The target was a DUF924 domain-containing protein from Rickettsiales, possibly a single domain of it: MIINEMKHYSKILDFWFKDKIKLNWFVKDLELDQKITTEFLGIYKNQLMNIGRDLKKIEDVKELLSLIILFDQFPRNMFRGKKESFDTDKEALRISRYLISNEFDDEVINNDYLLFLYMPFMHSENLKDQEMSVGLFKNVNKQSYEFAIKNRDIIERFGRFPQRNKALGRKSTGEENRFLKEFTLF

The starting binder was a 125-residue nanobody (VHH): QVQLVESGGGVVQTGDSLMLSCTVSGHTYIPFLSGWFRQTPRKQREFVAAILAIDDSLIYGNSVKGRFTVSRDNAKNMVYLRMNSLKPEDTAVYFCAVNDKNSKKAQEESKYKYWGQGTQVTVSS

The two are predicted to dock like this:
Amino acid sequence: MIINEMKHYSKILDFWFKDKIKLNWFVKDLELDQKITTEFLGIYKNQLMNIGRDLKKIEDVKELLSLIILFDQFPRNMFRGKKESFDTDKEALRISRYLISNEFDDEVINNDYLLFLYMPFMHSENLKDQEMSVGLFKNVNKQSYEFAIKNRDIIERFGRFPQRNKALGRKSTGEENRFLKEFTLF
Amino acid sequence: QVQLVESGGGVVQTGDSLMLSCTVSGHTYIPFLSGWFRQTPRKQREFVAAILAIDDSLIYGNSVKGRFTVSRDNAKNMVYLRMNSLKPEDTAVYFCAVNDKNSKKAQEESKYKYWGQGTQVTVSS
Repeated sequence: MIINEMKHYSKILDFWFKDKIKLNWFVKDLELDQKITTEFLGIYKNQLMNIGRDLKKIEDVKELLSLIILFDQFPRNMFRGKKESFDTDKEALRISRYLISNEFDDEVINNDYLLFLYMPFMHSENLKDQEMSVGLFKNVNKQSYEFAIKNRDIIERFGRFPQRNKALGRKSTGEENRFLKEFTLF
Repeated sequence: QVQLVESGGGVVQTGDSLMLSCTVSGHTYIPFLSGWFRQTPRKQREFVAAILAIDDSLIYGNSVKGRFTVSRDNAKNMVYLRMNSLKPEDTAVYFCAVNDKNSKKAQEESKYKYWGQGTQVTVSS
């Protein structure tokens, strides 16, 4: 194993889980977006070349978690408002599913780590994935559990996240437009 | 309150087919582990079949492989057991069981948090 590979996943985890960064996990923060882009866009583009990699060859759960964050979370910061925010969601979900199906998530005690390990399920537009998301977040913390339920309800109702329609170039239905009006009000 | 209710049990003849259903209510999500167990008068509960939601893996007890099929309907939150080529040895009370955590040890009773009341299946000679 080469030193550069070890360095990349430690850099991602050390950055994302700093106390200062954690305060901004769920708010729009353009300064944070720019910092993530500056530090991690190159790493992201390099790792795109390895999508579909044999996950069995990665022995460290923390390395797998860092790839989830790189493919699920960082694109939402780097490409805010654009379709590229969602381009690697399937790879992040594949890695998350691999960890859970092999019970490697049982090795993770830190609930902040579990939050992002499970997050790709909450971001899926597939109803079965959303149902599993609710179950996964039940034991992480109350706030994320409530968000998982809300997201599952959206997918159950519309089959997709209307919030993504503009970024994805998808035409919203009248019912979705009504939902979006309520969603953005306070 | 999670509740499991089995249905579809009854008296059938050797060689017949029967489908058991299990309705899972009180959950806000689909269970990760859904399984069937059975208990004969010999007292020990025997693993029959399970389905794992994470990857749709199917696990069967040795005595039912090739004859029984487990499946789920996620929209209805129902678990099914199709039993073909029934034998008198299949006579038992059949229990549906689920858990909200994934496990590859699906044959172990201790992995299941929620259990149904059971439904009787009797296979006549």

The site was mostly helical. One part ran from target R97 to D106, including the loop residue E103, and another from K128 to K138, with F121, N126, Y145 and R152 also nearby. Numbering is sequential along each chain, with no antibody scheme applied. All structures and binding effects here were predicted by computation, and none was measured.

In the starting binder, CDR1 laid Y29, I30 and F32 along the target's 128–138 stretch. CDR2 set I54 against target R97, I100, S101 and F121, and paired D56 with target K128. CDR3 added polar contacts through K101, N102 and K104. Both chains had an N102, so watch which one is meant.

## Variant 1: I30P

Computationally, the binder carrying I30P bound far more favorably than the starting design. In CDR1, isoleucine had rested against target K128, E131 and M132, whereas proline touched only E131. The binder's framework residue N74 gained a hydrogen bond to E131, while the bonds from binder T28 to target Y145 and from the binder's A53 backbone to target K128 disappeared.

Those contacts hardly explain so large a gain. Proline restricts the backbone, so it may have held CDR1 in a shape suited to the helix. I30P was carried forward.

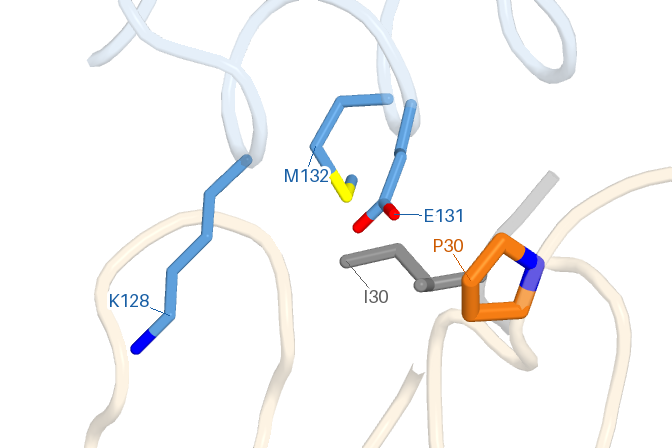
I30P beside target K128, E131 and M132, with the old side chain in gray, the new one in orange and target residues in blue. Each close-up shows one of several predicted models, with close polar atoms joined by dashes; a bond that most other predictions lack is treated as absent in the text.

## Variant 2: S103N

For the binder in complex with the target, S103N was predicted to be affinity-neutral. This CDR3 serine only grazed target E103, and so did asparagine. The longer amide apparently found no new partner, and the running best kept S103.

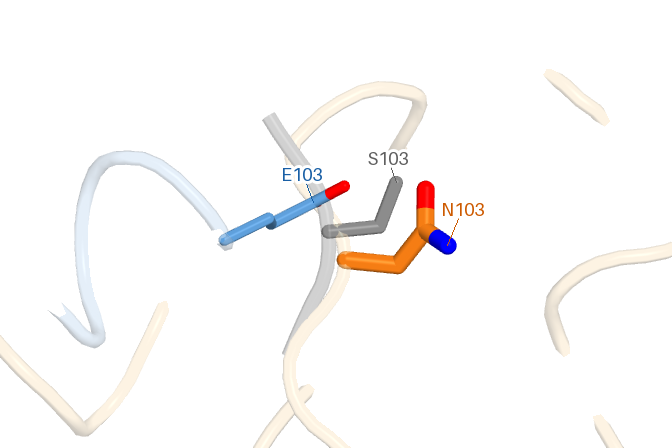
S103N next to target E103.

## Variant 3: K104L

K104L, applied to the running best, yielded a much looser binder in the prediction. The CDR3 lysine had lain against target N102 and hydrogen-bonded to it, while its backbone bonded to target E103. With leucine, the complex could not be modelled reliably. A branched hydrocarbon cannot replace a side-chain hydrogen bond and was probably a poor match for this polar patch. K104 stayed.

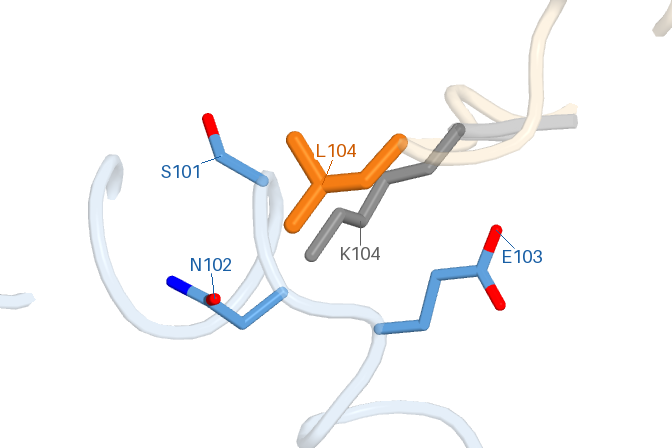
K104L with target S101, N102 and E103.

## Variant 4: I54F/S103G

The binder carrying I54F/S103G was computed to bind far less favorably than the running best. Binder I54 had nestled among target I100, S101, F121 and M132, with its backbone bonded to R97, while binder S103 made little contact. The variant gave no trustworthy binding geometry.

A rigid phenyl ring may have been too bulky for that largely hydrophobic spot, or glycine may have made CDR3 too flexible. The two effects could not be separated, and neither mutation was kept.

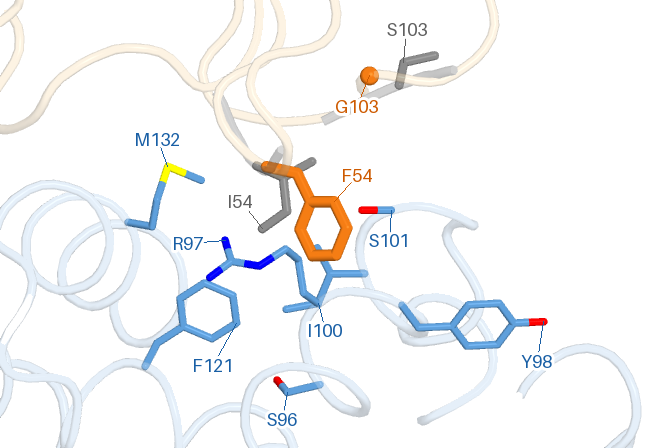
I54F/S103G laid onto the earlier design's pose, with target residues including R97, I100, S101, F121 and M132.

## Variant 5: A53W/K104W

In the modelled complex, A53W/K104W was a strongly affinity-reducing change. Binder A53 in CDR2 had just brushed target M132, and binder K104 had hydrogen-bonded to target N102 and E103. Where the tryptophans would sit remained uncertain.

Losing the lysine again may have been enough, but an indole in place of a methyl group could also have crowded the neighboring binder I54. Both mutations were dropped.

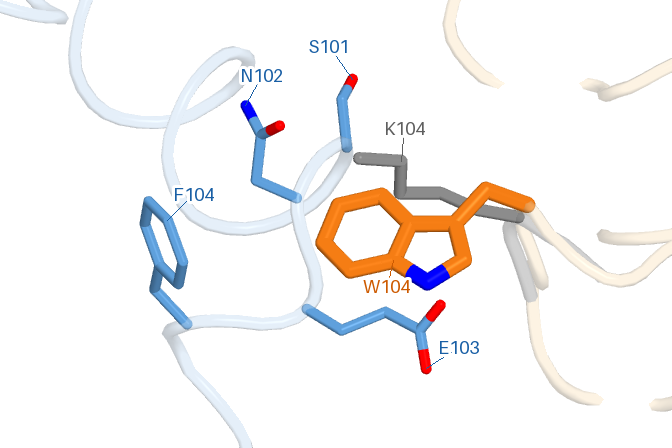
K104W laid onto the earlier design's pose, near target S101, N102, E103 and F104.

## Variant 6: D55W/N102R

Introducing D55W/N102R was predicted to yield a much looser binder. Binder D55 had sat at the edge of target R97 and S101, and binder N102 had hydrogen-bonded to the backbone of target I100. No dependable arrangement emerged for the variant.

Arginine may have been too long to keep that close approach, while tryptophan added bulk and removed a negative charge near R97. Either could have been responsible, and the running best was unchanged.

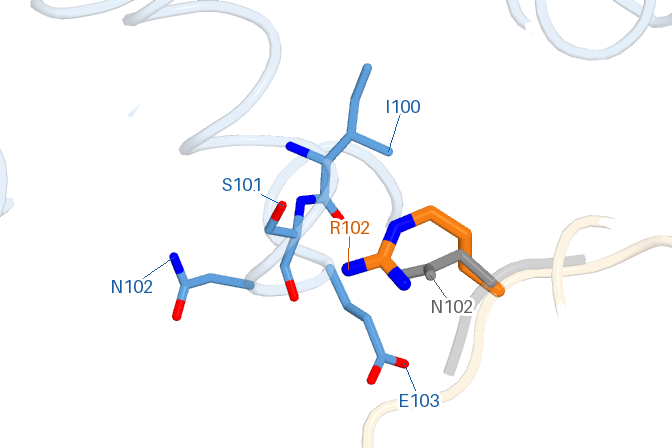
N102R laid onto the earlier design's pose, near target I100, S101, N102 and E103.

## Variant 7: K104N

Computationally, the binder carrying K104N bound less favorably than the running best. Asparagine kept the backbone hydrogen bond to target E103 and added bonds to E103 and the target's S101 backbone, but gave up lysine's contacts with target N102.

The predicted loss was milder than with leucine, which suggests that polarity helped here without replacing lysine's reach or its positive charge near E103. New hydrogen bonds need not be a net gain, since the groups involved must first shed water. Lysine was retained.

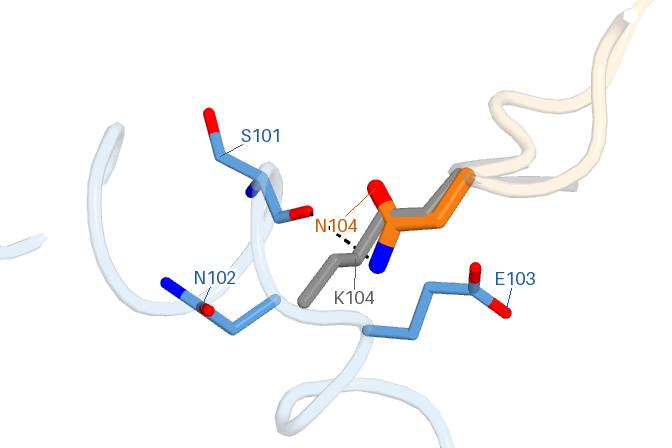
K104N alongside target S101, N102 and E103.

## Variant 8: L52R/D56Y

For the binder in complex with the target, L52R/D56Y was predicted to enhance affinity. In CDR2, D56 had formed a salt bridge with target K128. Tyrosine instead lay against K128 and hydrogen-bonded to target D129. Neither leucine nor arginine at position 52 made lasting contact with the target.

Elsewhere, binder P30, D55 and N74 gained packing against target M132, R97 and E131, respectively, while binder K104 lost its hydrogen bond to target N102. Tyrosine plausibly suited the site because its ring can cover a lysine's hydrocarbon stem while its hydroxyl reaches a carboxylate. An indirect contribution from R52 could not be excluded, and both mutations were carried forward.

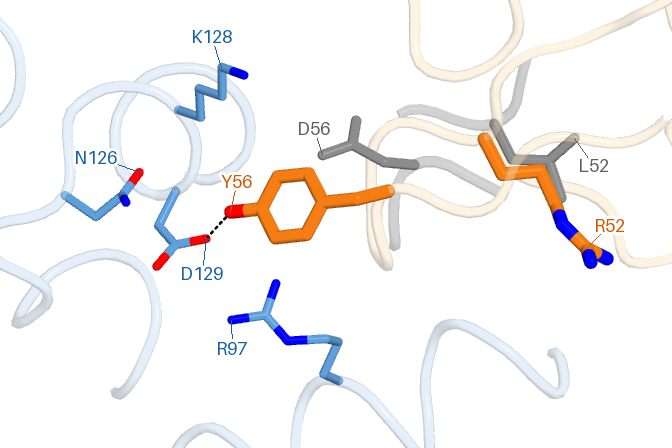
L52R/D56Y with target R97, N126, K128 and D129.

## Variant 9: F32L/N102Q

F32L/N102Q, applied to the new running best, yielded a far looser predicted binder. Binder F32 had covered target M132, G135 and L136, and leucine no longer reached L136. Glutamine at binder position 102 kept the bond to the target's I100 backbone, added one to the S101 backbone and leaned on I100.

Binder P30 and A53 also came away from target M132, and D55 from target R97, although the binder's T28 backbone gained a bond to target R152 and I54 met target R97. Poorer hydrophobic packing around M132 and L136 may have outweighed these gains, but neither mutation was tested alone. Both were discarded.

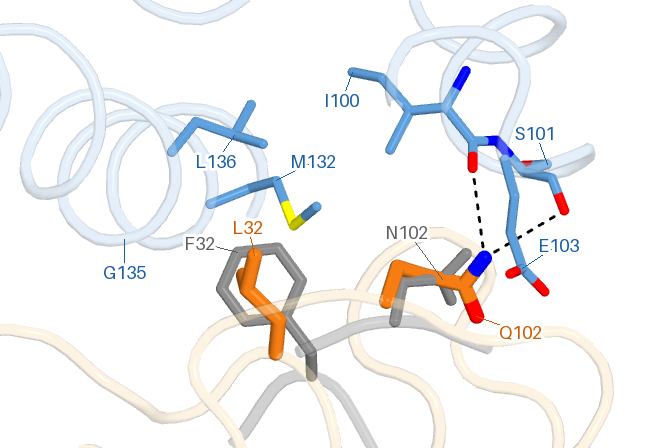
F32L/N102Q with target I100, S101, E103, M132, G135 and L136.

## Variant 10: Y29F/K101T

The binder carrying Y29F/K101T was modelled as binding much less favorably than the running best. Phenylalanine preserved the tyrosine's packing against target V134, G135 and K138. Threonine, however, lost the salt bridge from binder K101 to target D106 and found no stable replacement.

Binder Y56 also lost its bond to target D129, and N74 its packing against target E131. New hydrogen bonds joined the binder's T28 backbone to target R152 and binder R52 to the target's S101 backbone. The missing charge pair is the likelier cause, though the tyrosine hydroxyl may also have mattered. Neither mutation was kept.

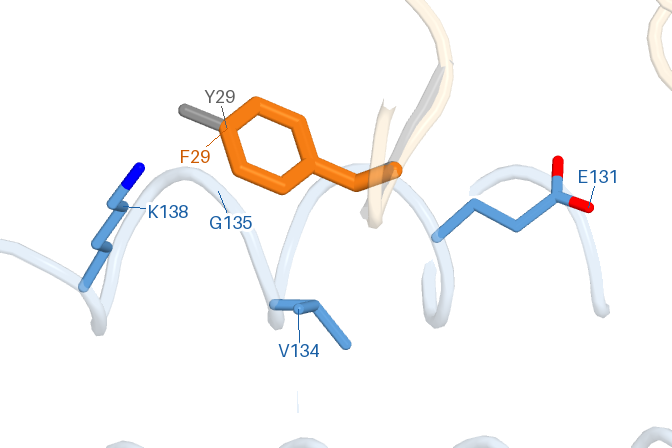
Y29F against target E131, V134, G135 and K138.

## Variant 11: S57A

In the computed complex, S57A was an affinity-neutral change. Neither serine nor alanine at this CDR2 position engaged the target consistently, so the hydroxyl appeared dispensable. The running best stayed as it was.

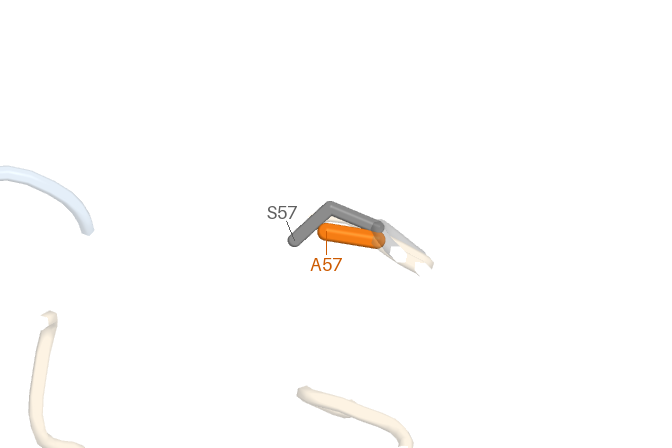
S57A, with no target residue close enough to be drawn.

## Variant 12: Y56R

Y56R was predicted to yield a much looser binder of the target. It removed the ring that had rested on target K128 and the hydroxyl available to D129, and the variant could not be placed with confidence.

Arginine might in principle have paired with D129, but it also brought a positive charge next to K128. Repulsion there would fit with both aspartate and tyrosine having been accommodated. Y56 stayed.

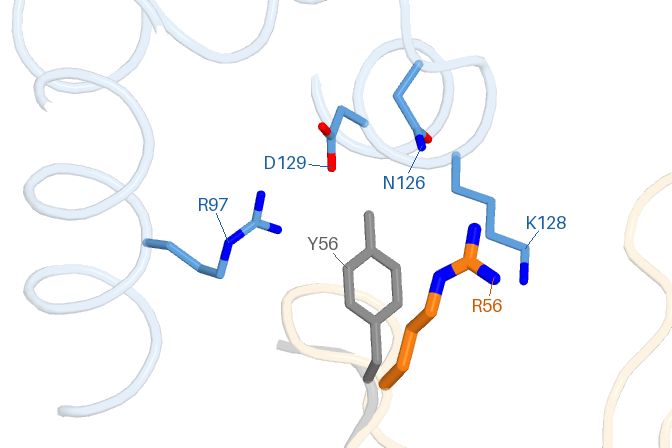
Y56R laid onto the earlier design's pose, near target R97, N126, K128 and D129.

## Variant 13: Y29G

Computationally, the binder carrying Y29G bound far less favorably than the running best. The CDR1 tyrosine had lain across target V134, G135 and K138, and glycine maintained none of those contacts.

A helix glycine such as G135 leaves a shallow hollow that a ring can cover. Uncovering it probably cost packing, and the added flexibility in CDR1 may have made matters worse. Y29 was retained.

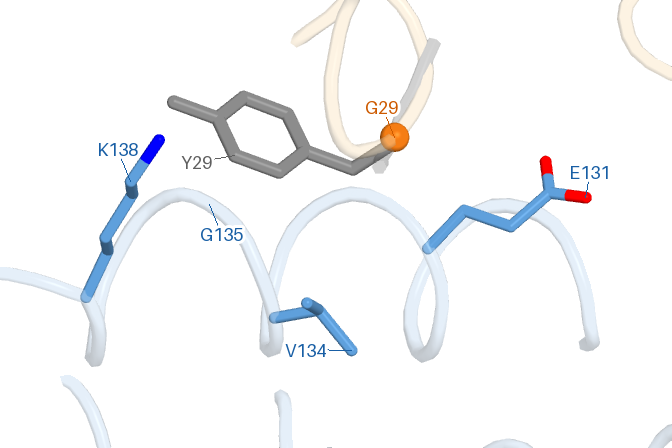
Y29G facing target E131, V134, G135 and K138.

## Variant 14: S57A/N102H

For the binder in complex with the target, S57A/N102H was computed to be affinity-enhancing. Position 57 again stayed clear of the target. Binder N102 had bonded to the backbone of target I100, whereas histidine bonded to the backbone of target S101 and packed against that residue. Binder D55 lost a hydrogen bond to S101.

Because S57A alone had been neutral on the same background, the gain most likely came from N102H. An imidazole offers a hydrogen-bonding group and a flat packing surface in one compact side chain. Both mutations were carried forward.

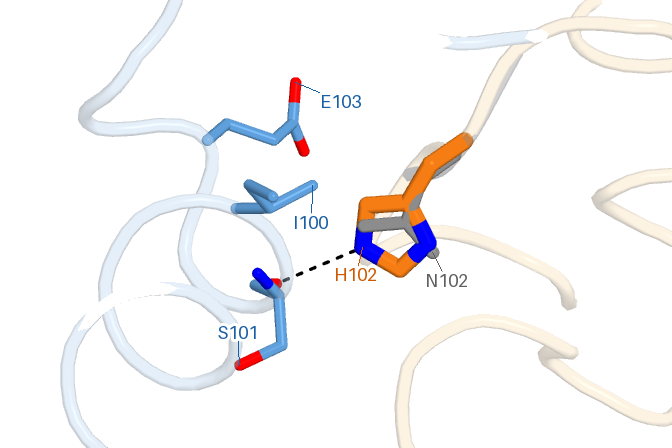
N102H beside target I100, S101 and E103.

## Variant 15: S103T

S103T yielded a binder predicted to be about equivalent to the running best. Threonine, like serine and asparagine before it, only skimmed target E103, so its extra methyl group seemed to have little to rest on. Serine stayed.

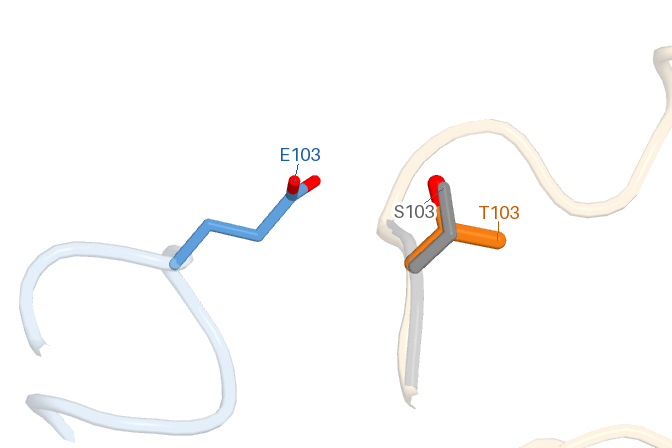
S103T near target E103.

## The final design and what the target favored

The best design overall was variant 14, which carried I30P/L52R/D56Y/S57A/N102H. It was predicted to bind far better than the starting nanobody, with a confidently modelled interface.

Its sequence was: QVQLVESGGGVVQTGDSLMLSCTVSGHTYPPFLSGWFRQTPRKQREFVAAIRAIDYALIYGNSVKGRFTVSRDNAKNMVYLRMNSLKPEDTAVYFCAVNDKHSKKAQEESKYKYWGQGTQVTVSS

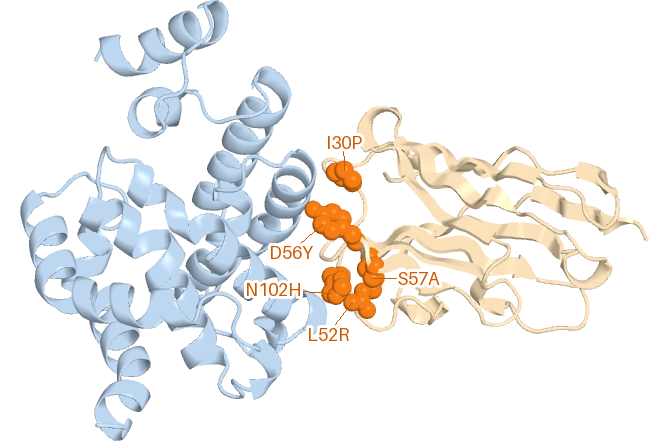
The whole final complex, with the target in pale blue, the binder in pale orange and side chains that differ from the start as orange spheres.

Along the target's 128–138 stretch, the predictions favored rings on the binder: Y29 over V134, G135 and K138, F32 over M132, G135 and L136, and P30 against E131 and M132. Framework N74 added a hydrogen bond to target E131. In CDR2 they favored a small A53 against target M132 and an aliphatic I54 among target I100, F121, M132 and L136, with D55 resting on target R97 and S101. Y56, which arrived together with R52, spanned target K128 and D129.

Around target residues 100–106, the predictions favored polar CDR3 side chains: lysine at 101 to pair with D106, histidine at 102 to bond to and pack against S101, and lysine at 104 beside E103. Binder positions 57 and 103 tolerated conservative swaps with no clear benefit.

The clearest things to avoid in the binder were stripping the side chain from 29, putting arginine at 56 and replacing the lysine at 104, especially with a hydrophobic residue. Large aromatics at 53–55, arginine at 102, a smaller residue at 32 and loss of the charge at 101 were also disfavored in the predictions, but only within double mutants, so those warnings are less certain.